# Side-chain substitutions in a nanobody directed at a Streptomyces anti-sigma factor antagonist

A surface that mixes exposed hydrocarbon with charge poses two problems for a binder: the nonpolar groups need a close-fitting cover, and any charges shielded from water need new partners. The site considered here, on an anti-sigma factor antagonist from Streptomyces, was of this kind, with a valine-rich stretch beside acidic and basic helical residues. All structures, and every gain, loss or lack of change described below, were computed rather than measured.

Target sequence: MKSFTVTVEQQPGLTLITVAGELDLQTLPAVEDATVVVPLGGKVLHVELSGVPFMDSSGLNLLLRLRRRMRQEAGHLVVSGLQEQPAGLLRLTGTYELLTAADSVGVTSPVGRRSPSRV

Starting nanobody sequence: QVQLVESGGGLVQPGGSLRLSCVASGFTLSTYAANWFRQAPGKEREFVAGVSSSGSLIYYADSVKGRFTVSRDDAKNTVYLQMNSLKPEDTGVYYCKRLDRVTFDTLWGQGTQVTVSS

Structure prediction before any mutation:
């Protein structure tokens, strides 16, 4: 199926962007447009990708730009619903933990064995 | 010269209507999302409404939903805000804003004053 959809939902402290279809150079502008139609600062931006069976490097670059933007605006990015191919792209490029880690405000690693090291 | 110019503000009684225009010059507005913000004296600018570059996504602040309508006319390089059922708390300077969806570069207009008063 070649349809592509983007929806935006605002909740208290959260903006949810839900994407369905293939995320590539042709479809990327629709997602980009959704990120600027509402203010995102100081909140969680949740990008839900369970409807995305394929993502190329332009899609990955968008996620990285959004993460940088959210951190600069005192918020954070949450990415969910990664299917096998998008998750594989993130692992191949070494960006999986970067994009899937929770960047909660005020979370610290206290002294001790709470900083996990895993592969 | 690249700019956004708002117009259509004025003094209106509660319950009245105004239509604001935001005209872009020096660039083509059709590839950008546009937002309306407002600022009351002594307060920070607050989001009012947004419309995507395609026009397919439209969003309103809860305080204006059902009363305000944002639209665009790309042939005229213009974004509009129709404001109905105006209340005193709608008083402020209204700004339009263009945000580049790739670089996040921001362009603000100079603003137009809206005053809702008996």
């Amino acid at each position: 199926m070649k349809s592509f959809t983007v929806t935006v939902e605002q909740q208290p402290g959260l903006t949810l962007i839900t994407v369905a279809g293939e995320l590539d150079l042709q479809t990327l502008p629709a997602v980009e447009d959704a990120t600027v139609v509402v203010p995102l600062g100081g909140k969680v931006l949740h990008v839900e990708l369970s409807g995305v069976p394929f993502m190329d490097s332009s899609g990955l670059n968008l996620l990285l730009r959004l993460r940088r933007r959210m951190r600069q605006e005192a918020g954070h990015l949450v990415v969910s619903g990664l299917q096998e191919q998008p998750a594989g792209l993130l692992r191949l490029t070494g960006t999986y933990e970067l994009l899937t880690a929770a960047d909660s405000v005020g979370v610290t690693s206290p002294v001790g064995r709470r900083s996990p090291s895993r592969v | 010269q690249v700019q956004l110019v708002e117009s259509g503000g004025g003094l209106v009684q509660p319950g009245g209507s105004l239509r604001l225009s935001c005209v872009a010059s020096g660039f083509t507005l059709s590839t950008y999302a546009a937002n309306w913000f407002r600022q009351a004296p002594g307060k920070e600018r607050e989001f009012v409404a947004g419309v995507s570059s395609s026009g397919s996504l439209i969003y309103y602040a809860d305080s204006v939903k059902g009363r305000f309508t944002v639209s665009r006319d790309d042939a005229k390089n213009t974004v509009y805000l129709q404001m109905n059922s105006l209340k005193p708390e709608d008083t402020g300077v209204y700004y339009c804003k263009r945000l580049d969806r790739v670089t996040f570069d921001t362009l603000w207009g100079q603003g137009t004053q809206v005053t809702v008063s008996s």

Residues are numbered sequentially along each chain, not by an antibody convention. Each design was made from, and compared with, the parent sequence, meaning the best one found up to that point.

In the starting model, nanobody A33, L99 and F104 gathered around target V36, while nanobody F47, L57 and Y59 covered target A34 and V37 to P39. Nanobody N35 hydrogen-bonded to the target backbone at V36 and V37, and nanobody S52, S53 and R101 met the acidic pair E32 and D33.

## 1. Position 101

Substituting R to F at position 101, in CDR3, greatly reduced predicted binding. The arginine had lain against target E32, D33 and V36 and formed a salt bridge with E32. The variant could not be placed reliably on the target, plausibly because phenylalanine offered the carboxylates neither charge nor hydrogen bonds.

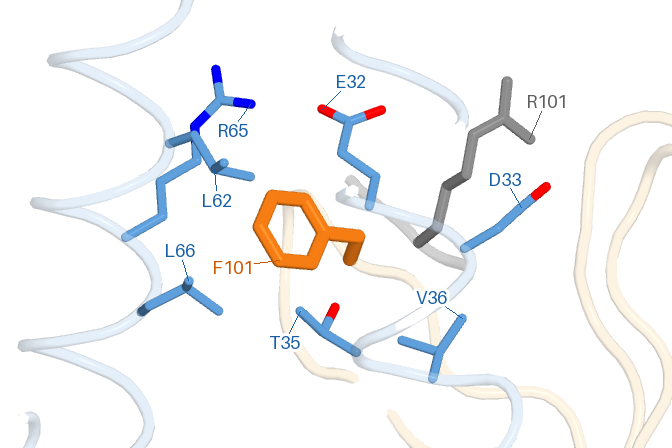
R to F at position 101 near target E32, D33, V36 and R65, with the old side chain gray, the new one orange and target residues blue. Only one of the repeated predictions is pictured each time, with dashes for its possible hydrogen bonds; the text goes by what most predictions agree on, which may be fewer bonds.

## 2. Position 101

With R to I at position 101, the nanobody was expected to be a much weaker binder. Again no dependable binding geometry emerged. Isoleucine could in principle have covered target V36, so the result suggested that nonpolar contact could not replace the pairing with target E32.

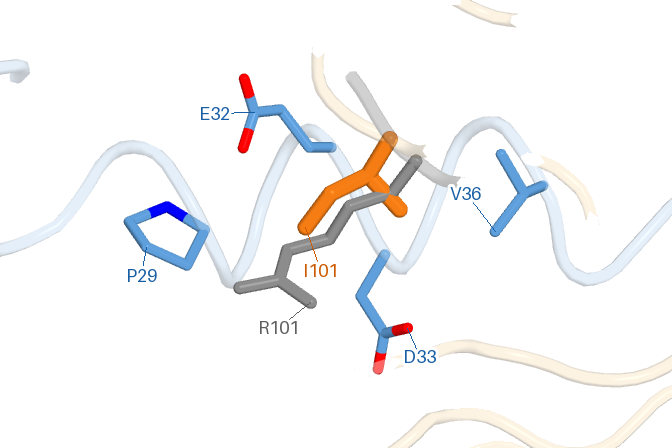
R to I at position 101, with target P29, E32, D33 and V36.

## 3. Position 102

V to I at position 102 left predicted binding essentially unchanged. Both versions of this CDR3 residue hydrogen-bonded to target R65 through their backbone, an interaction that an extra side-chain carbon would not be expected to alter. Valine was retained.

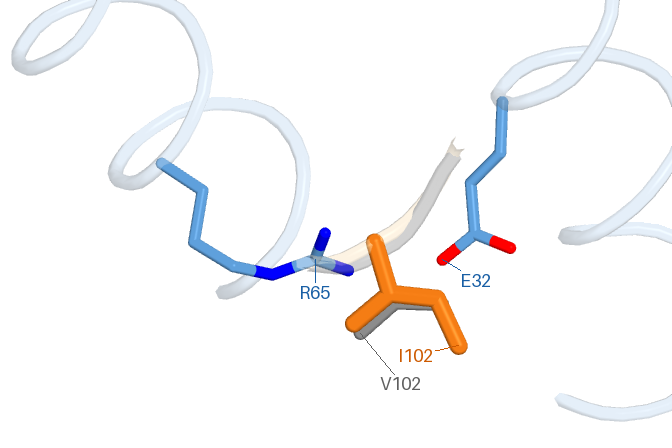
V to I at position 102, with target E32 and R65.

## 4. Position 57

L to H at position 57, in CDR2, was expected to hurt binding severely. Leucine had rested on target A34 and V37, whereas the histidine variant had no well-defined placement. A rigid, polar ring was probably a poor match for side chains that offer no hydrogen bonds.

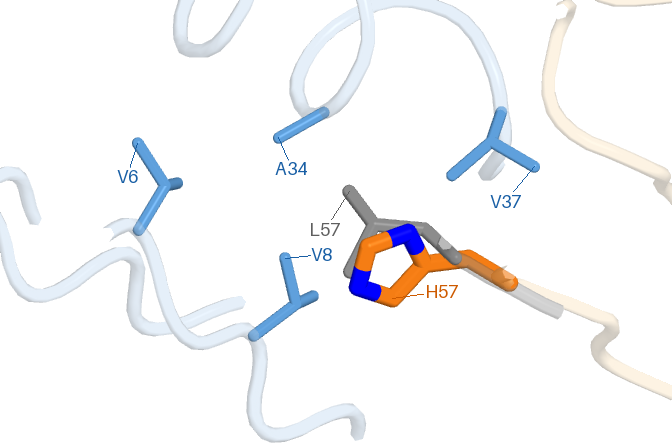
L to H at position 57, with target V6, V8, A34 and V37.

## 5. Position 59

Predicted binding fell with Y to L at position 59. Tyrosine in this CDR2 position had lain against target V38. Leucine kept that contact and added target V8 and V37, but nanobody R101 lost its contact with target D33. Touching more residues was therefore no guarantee of improvement, and the broad tyrosine ring may have seated the nanobody better.

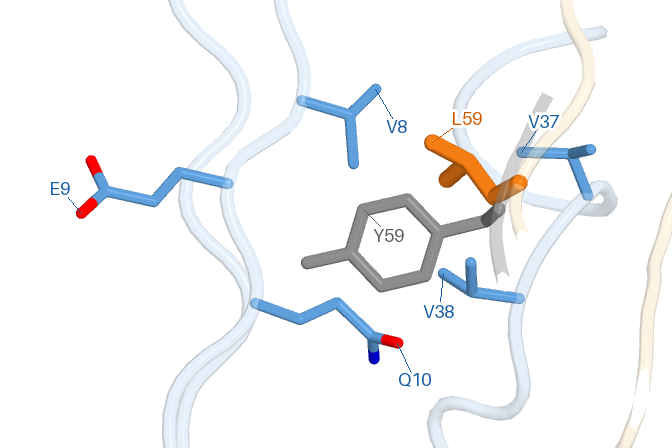
Y to L at position 59, with target V8, E9, Q10, V37 and V38.

## 6. Position 99

L to F at position 99, in CDR3, gave what was expected to be a weaker binder. Phenylalanine kept leucine's contact with target V36 and reached target R69. However, nanobody F104 lost V36, and nanobody L57 lost target V37. The larger ring may have crowded its neighbors away from the surface.

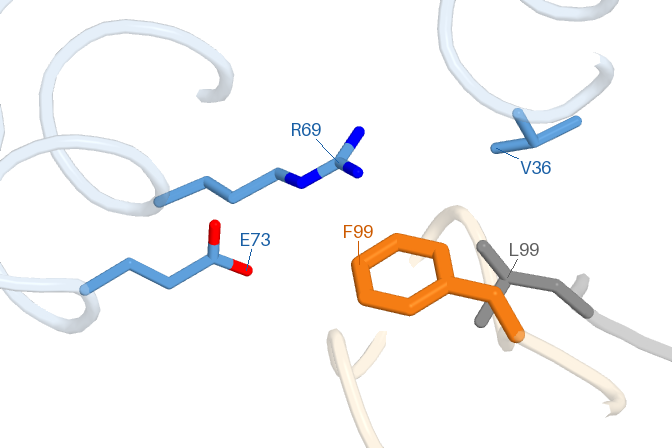
L to F at position 99, with target V36, R69 and E73.

## 7. Positions 99 and 104

Together, L to I at position 99 and F to L at position 104 improved predicted binding. Isoleucine stayed on target V36, while the smaller residue at 104 kept target R69 and gave up V36. Nanobody R101 also lost contact with V36. Relief of crowding was one possible explanation, but the contacts did not establish it, and neither substitution could be credited alone. This design became the parent sequence.

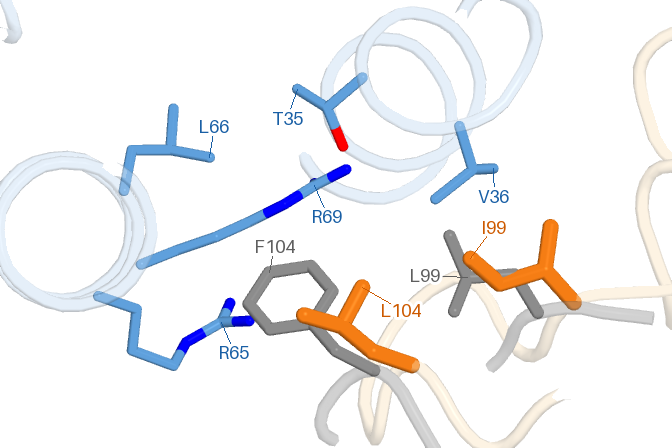
L to I at position 99 and F to L at position 104, with target V36, R65, L66 and R69.

## 8. Position 57

L to F at position 57 reduced predicted binding. In the new parent, leucine lay against target A34. Phenylalanine exchanged this for target V6, D33 and V37, and nanobody R101 regained target V36. Despite its wider reach, the rigid ring may have fitted poorly around A34 or shielded the charged D33 from water.

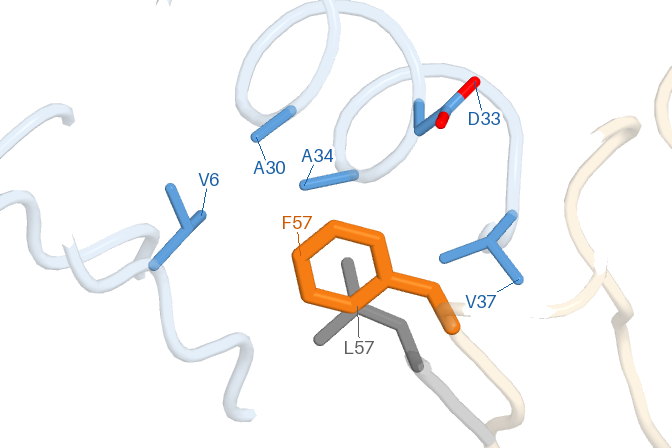
L to F at position 57, with target V6, D33, A34 and V37.

## 9. Position 104

L to Y at position 104 was expected to make little difference to binding. Tyrosine preserved leucine's contact with target R69 and added target V36. The position apparently accepted either an aliphatic or an aromatic side chain, and the parent kept leucine.

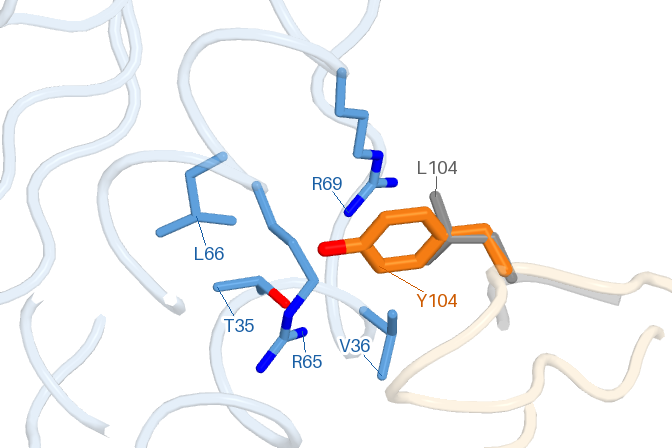
L to Y at position 104, with target V36, R65, L66 and R69.

## 10. Positions 33 and 57

Combining A to G at position 33 with L to K at position 57 sharply reduced predicted binding. No reliable complex was obtained. Glycine removed the CDR1 methyl group that had touched target V36, and lysine put a charge where leucine had met target A34. Either could have been responsible.

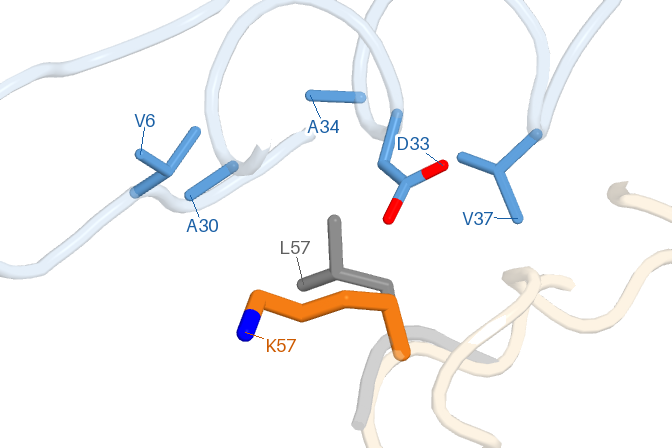
L to K at position 57, with the variant overlaid on the earlier design's pose, near target V6, D33, A34 and V37.

## 11. Positions 33 and 101

A design with A to L at position 33 and R to H at position 101 was expected to be a far weaker binder. Its position on the target was uncertain. Leucine may have been too large for alanine's place beside target V36. Histidine, shorter and mostly neutral, was unlikely to reproduce arginine's salt bridge with target E32 or its reach to P29 and D33. The two effects were not separated.

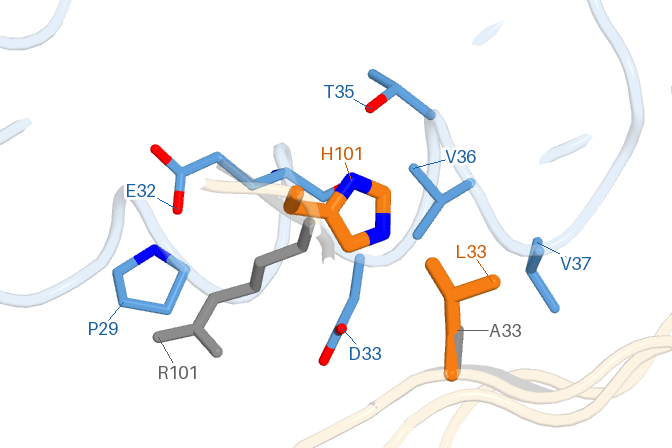
A to L at position 33 and R to H at position 101, with the variant overlaid on the earlier design's pose, near target P29, E32, D33 and V36.

## 12. Position 99

Predicted binding was about the same after I to T at position 99. Threonine, which is also β-branched, maintained the contact with target V36. Together with design 6, this suggested that compact size mattered more here than strict hydrophobicity. Isoleucine stayed in the parent.

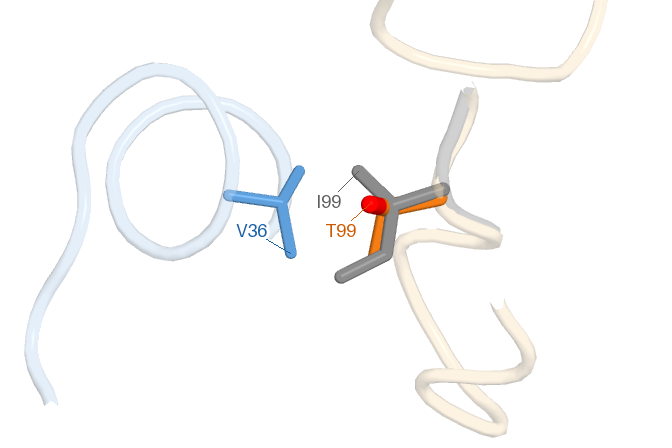
I to T at position 99, with target V36.

## 13. Positions 53 and 57

S to N at position 53, paired with L to K at position 57, was expected to hurt binding greatly. Serine had hydrogen-bonded to target D33 and leucine had covered target A34, but the variant yielded no trustworthy arrangement. The lysine shared with design 10 was a reasonable suspect, although it was never tested alone.

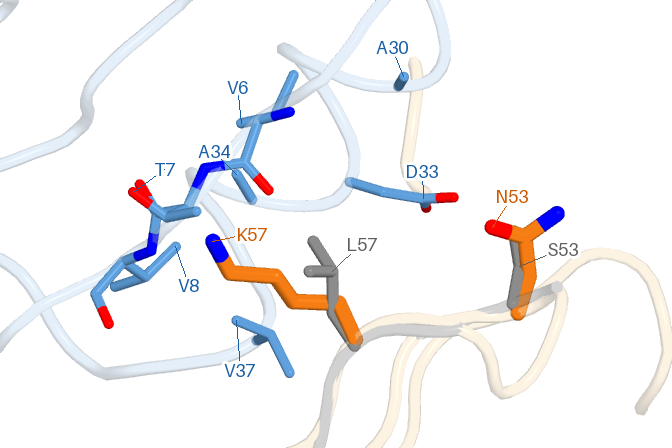
S to N at position 53 and L to K at position 57, with the variant overlaid on the earlier design's pose, near target V6, D33, A34 and V37.

## 14. Positions 57 and 102

L to V at position 57 with V to L at position 102 caused a large drop in predicted binding. The shorter residue at 57 touched target V37 in place of A34. At 102, valine had only grazed target E32 and R65 in this parent, and leucine grazed E32 alone. Insufficient reach at 57 was plausible, but a cost at 102 could not be excluded.

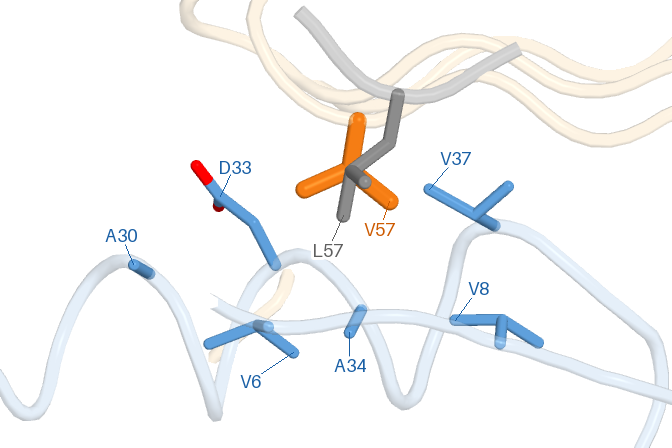
L to V at position 57, with target V6, V8, A34 and V37.

## 15. Positions 57 and 104

Predicted binding was reduced by L to E at position 57 together with L to F at position 104. Glutamate lost target A34 and only brushed V37. Phenylalanine added target V36, R65 and L66 to the existing R69 contact. Elsewhere, nanobody N35 gained a hydrogen bond to the V36 backbone, and nanobody R101 regained V36. A carboxylate on a nonpolar patch near target D33 may have outweighed these gains, though the substitutions were not isolated in this parent.

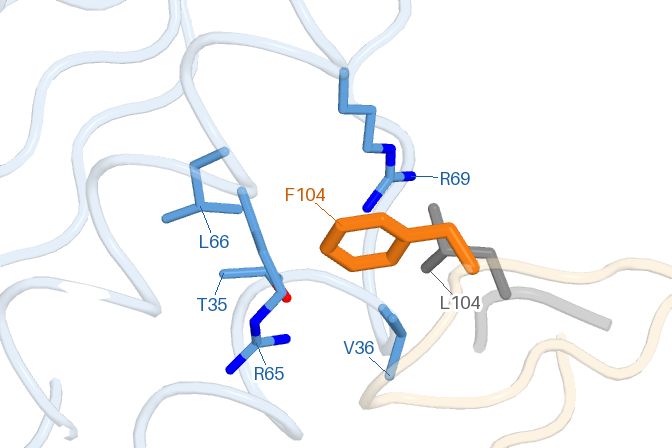
L to F at position 104, with target V36, R65, L66 and R69.

## 16. Position 57

L to M at position 57 produced what was expected to be a stronger binder. Methionine kept leucine's contact with target A34 and extended to V6, V8 and V37, while nanobody N35 gained a hydrogen bond to the backbone of target V36. A flexible, unbranched and uncharged chain could probably follow this surface better than the other residues tried. The substitution was carried into the parent sequence.

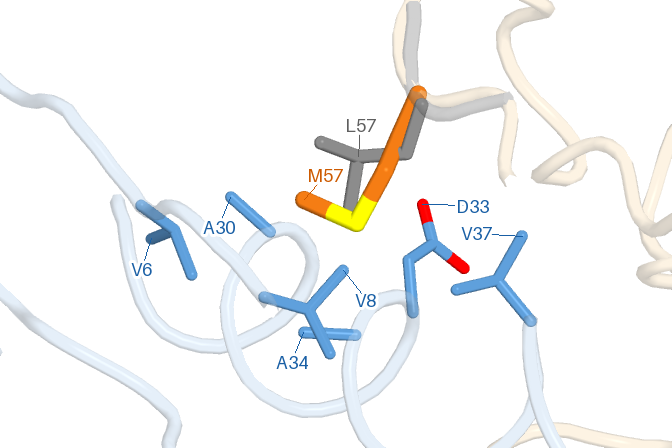
L to M at position 57, with target V6, V8, A34 and V37.

## 17. Position 101

R to D at position 101 lowered predicted binding drastically. Arginine had touched target P29, E32 and D33, with a salt bridge to E32, and without it no credible complex was found. Aspartate would have brought negative charge toward the acidic pair, consistent with a need for a long, positive side chain.

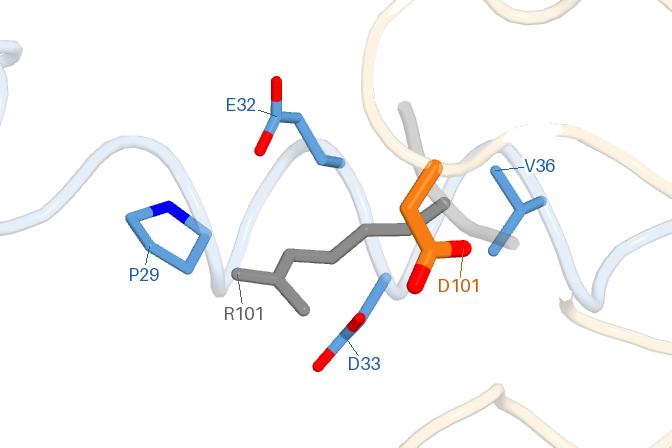
R to D at position 101, with target P29, E32, D33 and V36.

## 18. Positions 50 and 100

G to P at position 50 and D to N at position 100 were together expected to hurt binding badly. The original residues had made only marginal contact, with target V37 and V36 respectively, so lost contacts hardly explained why the variant had no reliable placement. Proline may have distorted the backbone at the start of CDR2, or the aspartate may have supported the shape of CDR3.

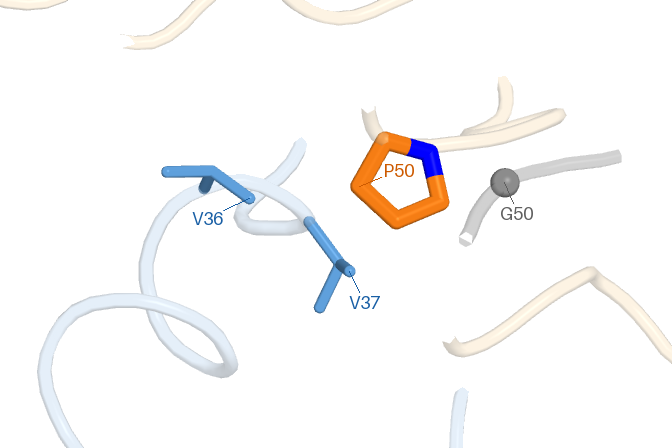
G to P at position 50, with target V36 and V37.

## 19. Position 54

S to G at position 54 improved predicted binding. Serine had only skimmed target D33, and glycine made no persistent contact with the target. Nanobody Y59 gained target V37, while nanobody R101 lost target P29. The benefit was presumably indirect, perhaps because glycine let CDR2 adopt a more comfortable backbone shape. This substitution was kept.

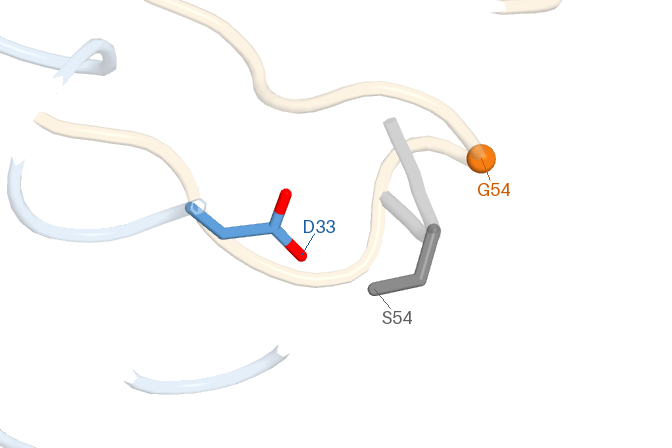
S to G at position 54, with target D33.

## The resulting nanobody

Design 19 was the best overall and was expected to be a much stronger binder than the starting nanobody, with a confidently modelled interface. It carried S to G at position 54, L to M at position 57, L to I at position 99 and F to L at position 104.

Final sequence: QVQLVESGGGLVQPGGSLRLSCVASGFTLSTYAANWFRQAPGKEREFVAGVSSGGSMIYYADSVKGRFTVSRDDAKNTVYLQMNSLKPEDTGVYYCKRIDRVTLDTLWGQGTQVTVSS

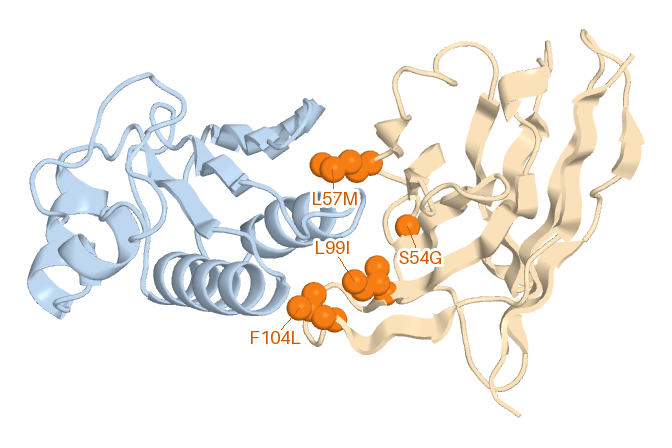
The whole final complex, with the target pale blue, the nanobody pale orange and side chains that differ from the start as orange spheres.

## What the predictions favored at this site

The predictions favored a long, positive side chain at nanobody position 101, where arginine finally formed salt bridges with both target E32 and D33. On the nonpolar patch, they favored flexible methionine at 57, against target V6, A34 and V37. Tyrosine at 59 spanned target V8 to Q10, V37 and V38 and hydrogen-bonded to the Q10 backbone.

Around target V36, the models supported a compact residue at nanobody position 99, alongside nanobody A33 and the hydrogen bond from N35 to the target backbone. Leucine or tyrosine at 104 suited target R69, and glycine was preferred to serine at 54. Nanobody F37 and F47 covered target P39, and nanobody S52 met target D33, but these positions were never varied.

The predictions argued against replacing R101, placing a ring at 57 or 99, or exchanging Y59 for leucine. Charge or a shorter chain at 57, and proline at 50, also appeared unfavorable, though only in paired substitutions. Overall, they favored side chains matched to the local shape and charge over those that merely touched more of the target.